Target: acyl-CoA thioester hydrolase YbgC from Planctomycetota

Target sequence: MLRQHSIEIRVRYDECDPMGFVHHSRFLQYFEMGRTELLRASGGNYREMEEAGQLVVVVRVDCRYRRPACYDDLLRLETEITGVTAGKIMHQYHLYRDQELLVQADVTLAVIDREGQIQRVPEFLRTAFSADQSP

Starting minibinder sequence: GDIRVTEYLIVFDPKTAKILPVHGVYSEDPAFKNKPPVLNGKPLTKKQADALVDAMREVFAAKFAQ

Co-folded model of the target and the binder:
Amino acid sequence: MLRQHSIEIRVRYDECDPMGFVHHSRFLQYFEMGRTELLRASGGNYREMEEAGQLVVVVRVDCRYRRPACYDDLLRLETEITGVTAGKIMHQYHLYRDQELLVQADVTLAVIDREGQIQRVPEFLRTAFSADQSP
Amino acid sequence: GDIRVTEYLIVFDPKTAKILPVHGVYSEDPAFKNKPPVLNGKPLTKKQADALVDAMREVFAAKFAQ
Repeated sequence: MLRQHSIEIRVRYDECDPMGFVHHSRFLQYFEMGRTELLRASGGNYREMEEAGQLVVVVRVDCRYRRPACYDDLLRLETEITGVTAGKIMHQYHLYRDQELLVQADVTLAVIDREGQIQRVPEFLRTAFSADQSP
Repeated sequence: GDIRVTEYLIVFDPKTAKILPVHGVYSEDPAFKNKPPVLNGKPLTKKQADALVDAMREVFAAKFAQ
């Protein structure tokens, strides 16, 4: 399991308010894109987890907005898994335009079944993250 | 300066281990309207909301320790 992955995002006109700034709710969608591609690059995908009855949901997002992103910006989103426990998956996000940090976030995820009951984080995530830190 | 925002998309019921879909926002910046999540008709403070998120660890430990 990769710990970190980077994607590029071209800001589209319909993602911006009339002032040309990306609305803050769009950054949550960018974060989802980032963690989705991180999992895909690691050989997995969320659709297979969902078919197994393991639904990933966002619990908490801590965002720090430093600078606005604008229409037609080419952004680099860096996604990092910062922790995995029995019940949580933690990610950190850094969103850049060139060398300028625009947004930083910490996101907490949980896994639930289709009835909304909390499920254990899949073994492959728990084992791979722990093995990445041991000799 | 930067704007700091904390959003909750769910609250967690530690008694049933069930996630309840609510939405709450906390920020000191006036551009963001604070909307604390509501549980049983009462708005939660940020400290209370964080405690529910943190309690997930304890509930998982109890539920799946078998």

All structures and binding effects below were predicted by computation, and experiments might show otherwise.

## Mutant 1: E7→L

The binder replacement E7→L was predicted to diminish binding greatly, so the starting design remained the current lead. E7, in the first strand, had shared a backbone hydrogen bond with target V61. The mutant could not be placed reliably on the target, which left no contacts to explain the loss.

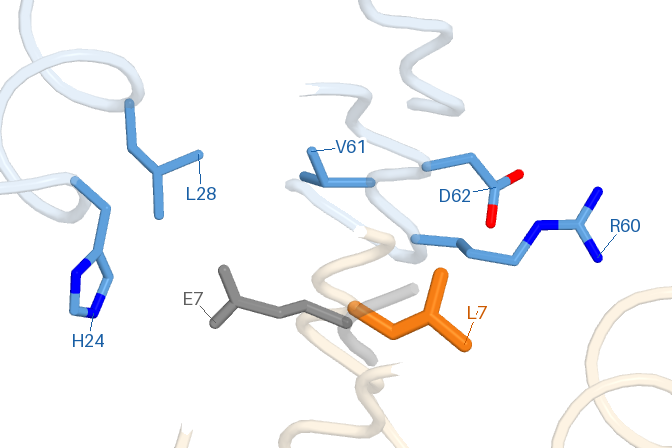
E7→L with target H24, L28, R60, V61 and D62; in the close-ups the old side chain is gray, the new one orange and the target's residues blue. Each close-up shows one of several predicted models, with close polar atoms joined by dashes; only those that persist from model to model count as bonds in the text.

## Mutant 2: D54→E

D54→E, in the binder's helix, left predicted affinity about the same and was not kept. The aspartate had formed a salt bridge with target K88, which the longer glutamate only grazed. That particular bridge therefore seemed dispensable.

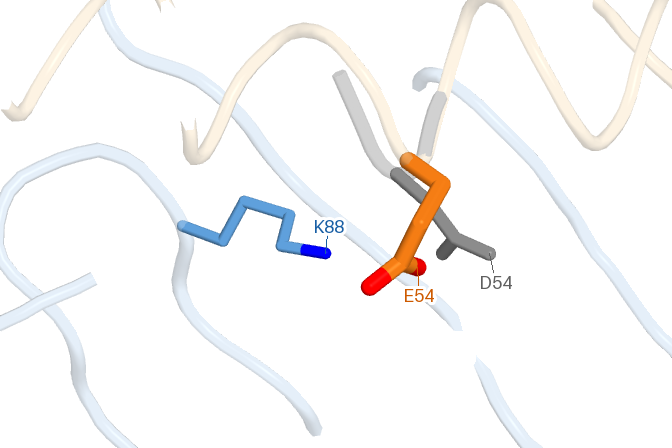
D54→E beside target K88.

## Mutant 3: D50→V

With D50→V, the design ranked far lower than the current lead. Valine removed the charge behind a salt bridge from the binder's helix to target R60. This suggested an important pairing, although the mutant gave no trustworthy bound structure in which to check it.

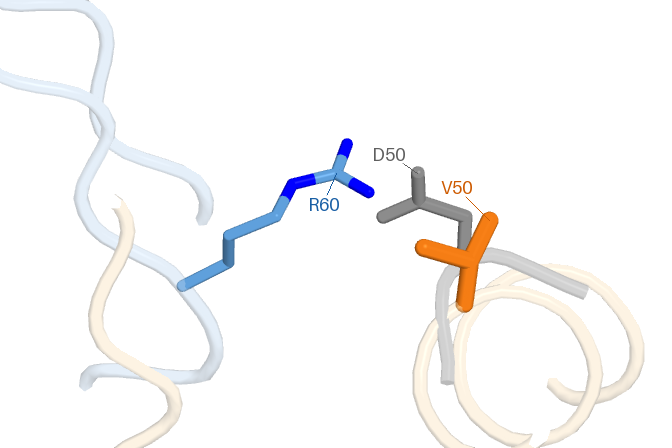
D50→V beside target R60.

## Mutant 4: F60→I

F60→I gave a better predicted binder, which became the current lead. On the binder's helix, phenylalanine had rested against target G87, I118, Q119 and R120, whereas isoleucine met A86, G87 and I118. A smaller aliphatic side chain may have fitted more easily between these target loops. The gain came despite the loss of binder D2's salt bridge to target R64 and binder V53's backbone hydrogen bond to target K88.

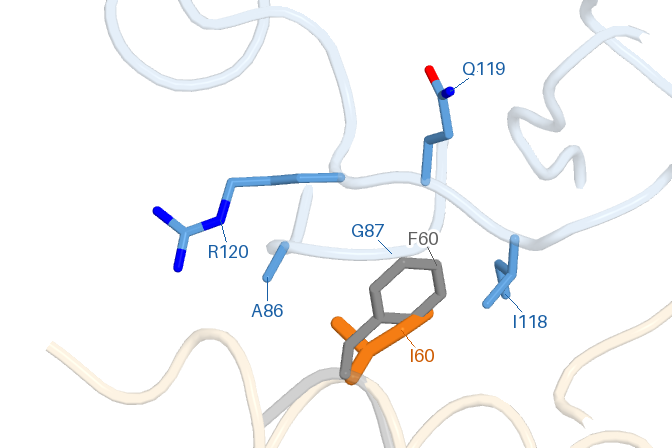
F60→I among target A86, G87, I118, Q119 and R120.

## Mutant 5: E7→L

When E7→L was made in the new lead, the modelled interaction again got much weaker. This time a complex was available: leucine kept the backbone hydrogen bond to target V61 and added nonpolar contact with target L28 and V61. Binder I10 lost touch with target V57, but the contacts did not account for so large a drop.

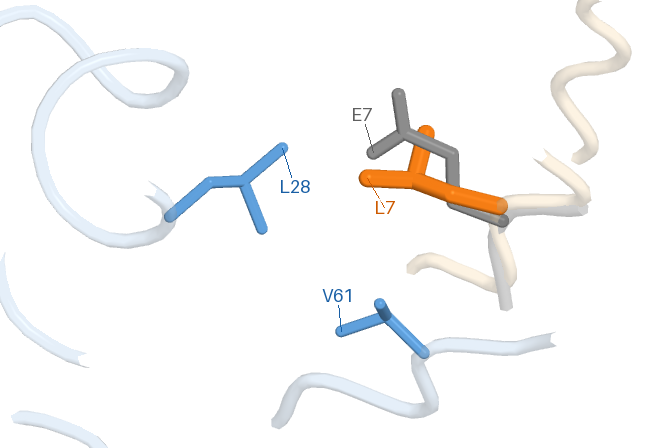
E7→L with target L28 and V61.

## Mutant 6: R57→D

R57→D was predicted to boost binding and joined I60 in the current lead. Arginine on the binder's helix had put a positive charge near target K88. Aspartate formed a salt bridge with that lysine and hydrogen bonds to target T85 and the backbone of G87. Turning repulsion into attraction, with a short side chain able to engage the loop, probably explained the gain.

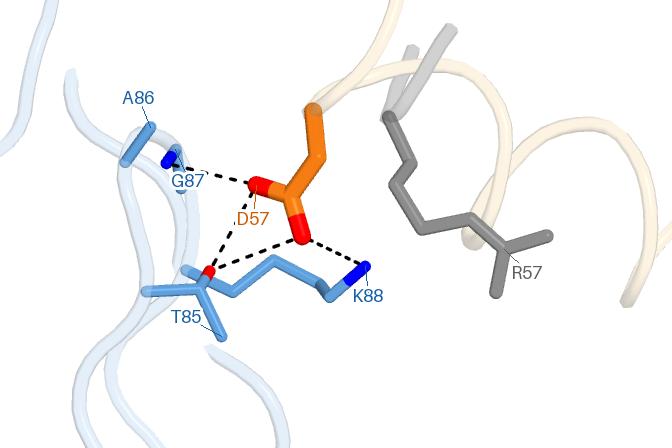
R57→D with target T85, A86, G87 and K88.

## Mutant 7: I60→V

The I60→V mutant ranked level with the current lead, so isoleucine stayed. Valine retained the contacts with target A86, I118, Q119 and R120 and also touched G87. The site apparently tolerated a slightly smaller branched side chain.

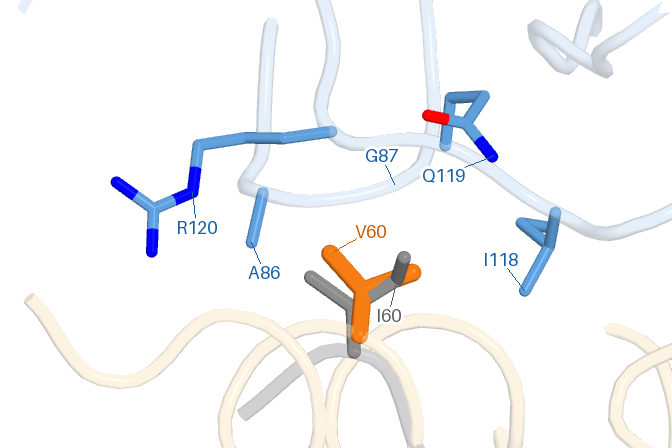
I60→V among target A86, G87, I118, Q119 and R120.

## Mutant 8: D57→H

Predicted affinity was lower with D57→H. Histidine lay against target T85 and hydrogen-bonded to the backbone of A86, but gave up aspartate's hydrogen bonds and its salt bridge to target K88. Binder D54 paired with K88 instead, which seemingly could not make up for losing the carboxylate at 57.

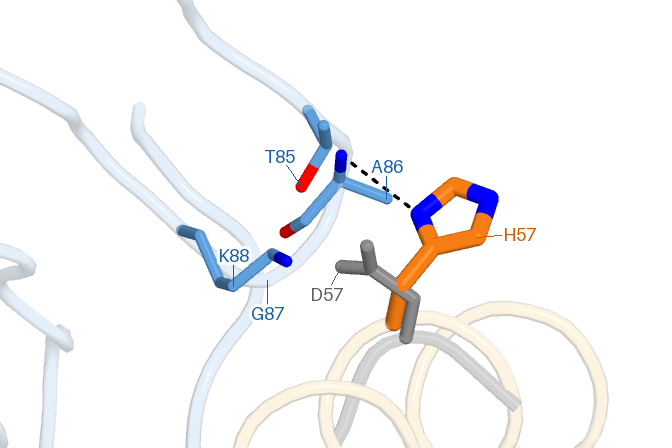
D57→H with target T85, A86, G87 and K88.

## Mutant 9: I60→M

I60→M made little difference to the modelled interaction and was not carried forward. Like isoleucine, methionine contacted target A86, I118, Q119 and R120, consistent with a site that accepted several nonaromatic, hydrophobic shapes.

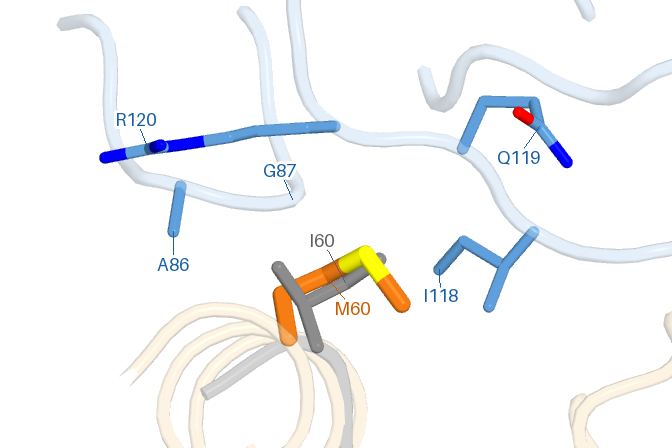
I60→M among target A86, G87, I118, Q119 and R120.

## Mutant 10: I60→W

I60→W produced a poorer predicted binder. Tryptophan touched the same target residues as isoleucine, but nearby binder F64 lost its backbone hydrogen bond to target R120. Methionine had lost that bond without penalty, so it was an unlikely sole cause. Since phenylalanine had also trailed isoleucine, rigid aromatic bulk seemed the likelier problem.

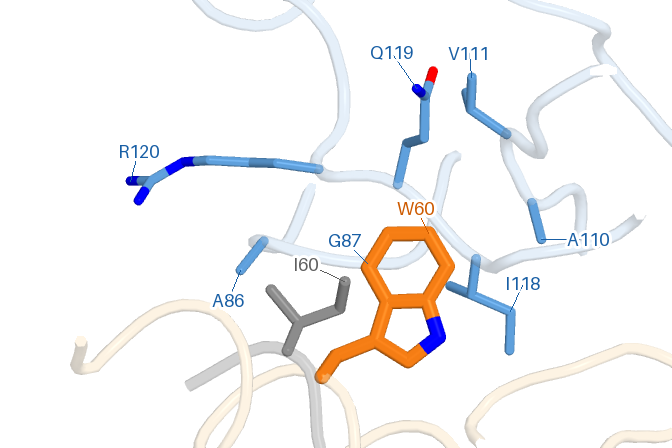
I60→W with target A86, G87, A110, V111, I118, Q119 and R120.

## Mutant 11: D57→V

D57→V ranked lower than the current lead. Valine leaned on target K88 but could supply neither the salt bridge nor the hydrogen bonds to target T85 and G87. The backbone bond between binder A17 and target I118 also disappeared. As with histidine, the result pointed to a preference for aspartate's charge and hydrogen bonding.

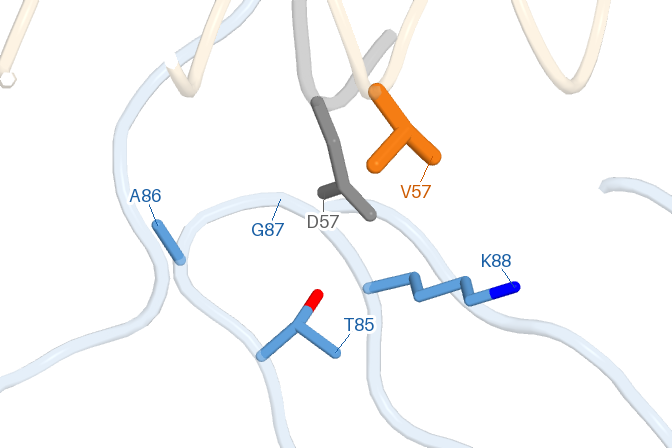
D57→V with target T85, A86, G87 and K88.

## Mutant 12: I19→V

Predicted affinity was essentially unchanged by I19→V, in the binder's third strand, and the lead stayed as it was. Valine preserved the contact with target I112 and the backbone hydrogen bond to target G116. Binder F12 gained contact with target A110 and I112, perhaps offsetting the missing methyl group.

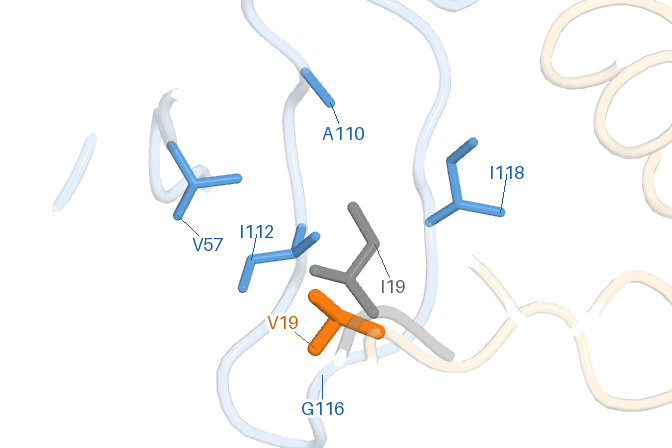
I19→V with target V57, A110, I112, G116 and I118.

## Mutant 13: R4→E

R4→E, in the binder's first strand, ranked about the same as the current lead and was not retained. Arginine had lain against target R64 despite their like charges, while glutamate kept the contact and formed a salt bridge. The contacts did not explain why this charge reversal brought no benefit when the one at position 57 had.

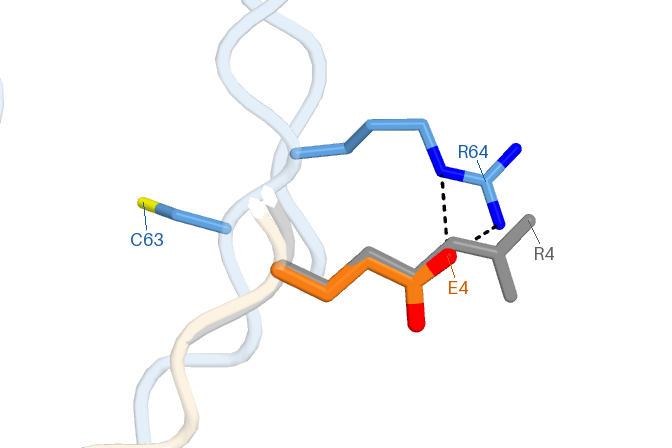
R4→E beside target C63 and R64.

## Mutant 14: M56→D

The modelled interaction got weaker with M56→D. Methionine had reached from the binder's helix to target V59, K88, A110 and I118, and aspartate traded all of this for a salt bridge to K88. Binder D57 also lost its hydrogen bond to target G87. The new charge pair was probably poor compensation for uncovering a largely hydrophobic patch.

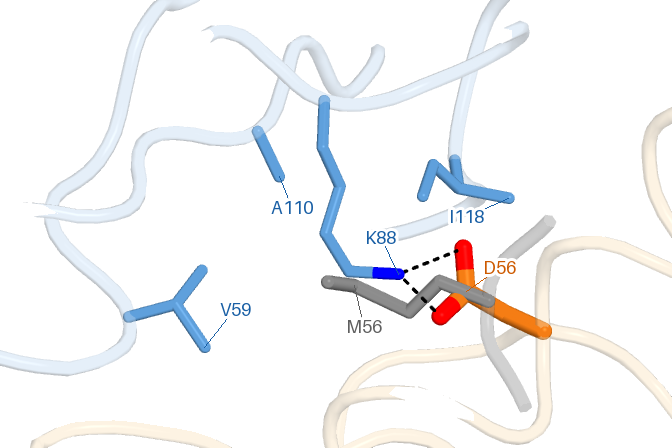
M56→D with target V59, K88, A110 and I118.

## Mutant 15: M56→R

M56→R was predicted to diminish binding sharply, so methionine stayed. Arginine kept methionine's contacts and added a hydrogen bond to the backbone of target G87, but it brought a positive charge close to target K88. Both charged replacements thus appeared ill suited to this patch, with repulsion plausibly adding to arginine's cost.

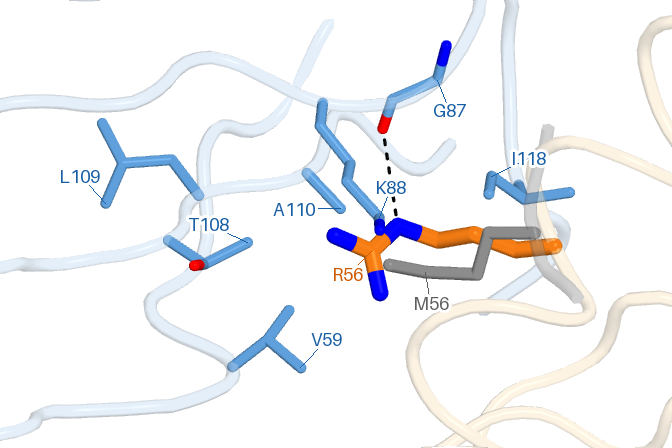
M56→R with target V59, G87, K88, T108, L109, A110 and I118.

## Mutant 16: I10→S

Predicted affinity was higher with I10→S, and this mutant became the current lead. In the loop after the binder's first strand, isoleucine had rested on target V59, whereas serine hydrogen-bonded to the backbone of target V58. Target V59 gained contact with binder Y8 and lost it with binder V53 and M56, while binder I19 reached target V57 and I118. The new hydrogen bond, the repacking or both may have been responsible.

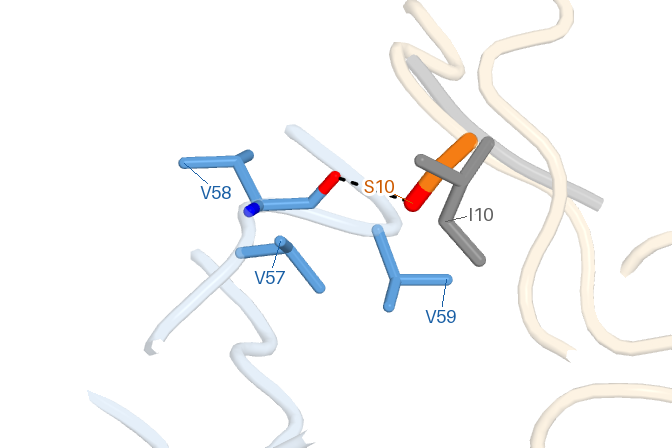
I10→S with target V57, V58 and V59.

## Final design

The best design combined F60→I, R57→D and I10→S. It ranked far higher than the start, and its interface was predicted with confidence.

Final sequence: GDIRVTEYLSVFDPKTAKILPVHGVYSEDPAFKNKPPVLNGKPLTKKQADALVDAMDEVIAAKFAQ

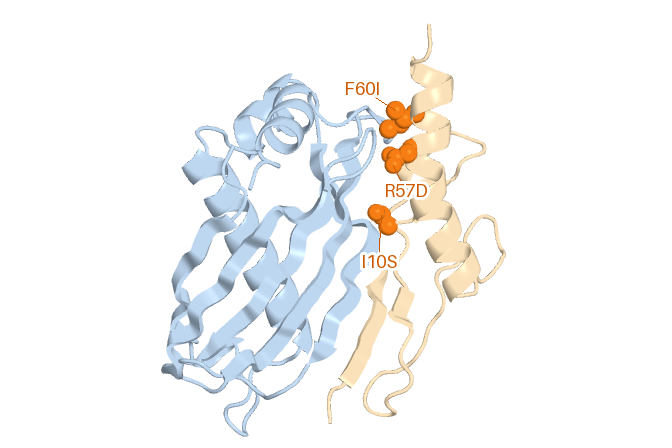
The whole final complex, with the target in pale blue, the binder in pale orange and the side chains that differ from the start as orange spheres.

## What the predictions favored

The modelled interface rested on backbone pairing: binder I3, V5, E7 and L9 ran along target Y65, C63, V61 and V59, while binder A17 and I19 paired with target I118 and G116. Along these segments, the predictions strongly favored glutamate over leucine at binder position 7, for unclear reasons. At 10 they preferred a small serine, able to bond to the target backbone, over isoleucine. Either isoleucine or valine served at 19.

On the binder's helix, they favored aspartate at 50, facing target R60, and at 57, facing the target's T85–K88 loop. They also favored hydrophobic side chains near target I118: methionine at 56, and isoleucine, valine or methionine at 60. The changes to avoid were a charge of either sign at 56, an aromatic ring at 60 and removal of the acid at 50 or 57. Salt bridges mattered only in certain places, since adding one at binder position 4 or losing one at 54 left predicted binding about the same.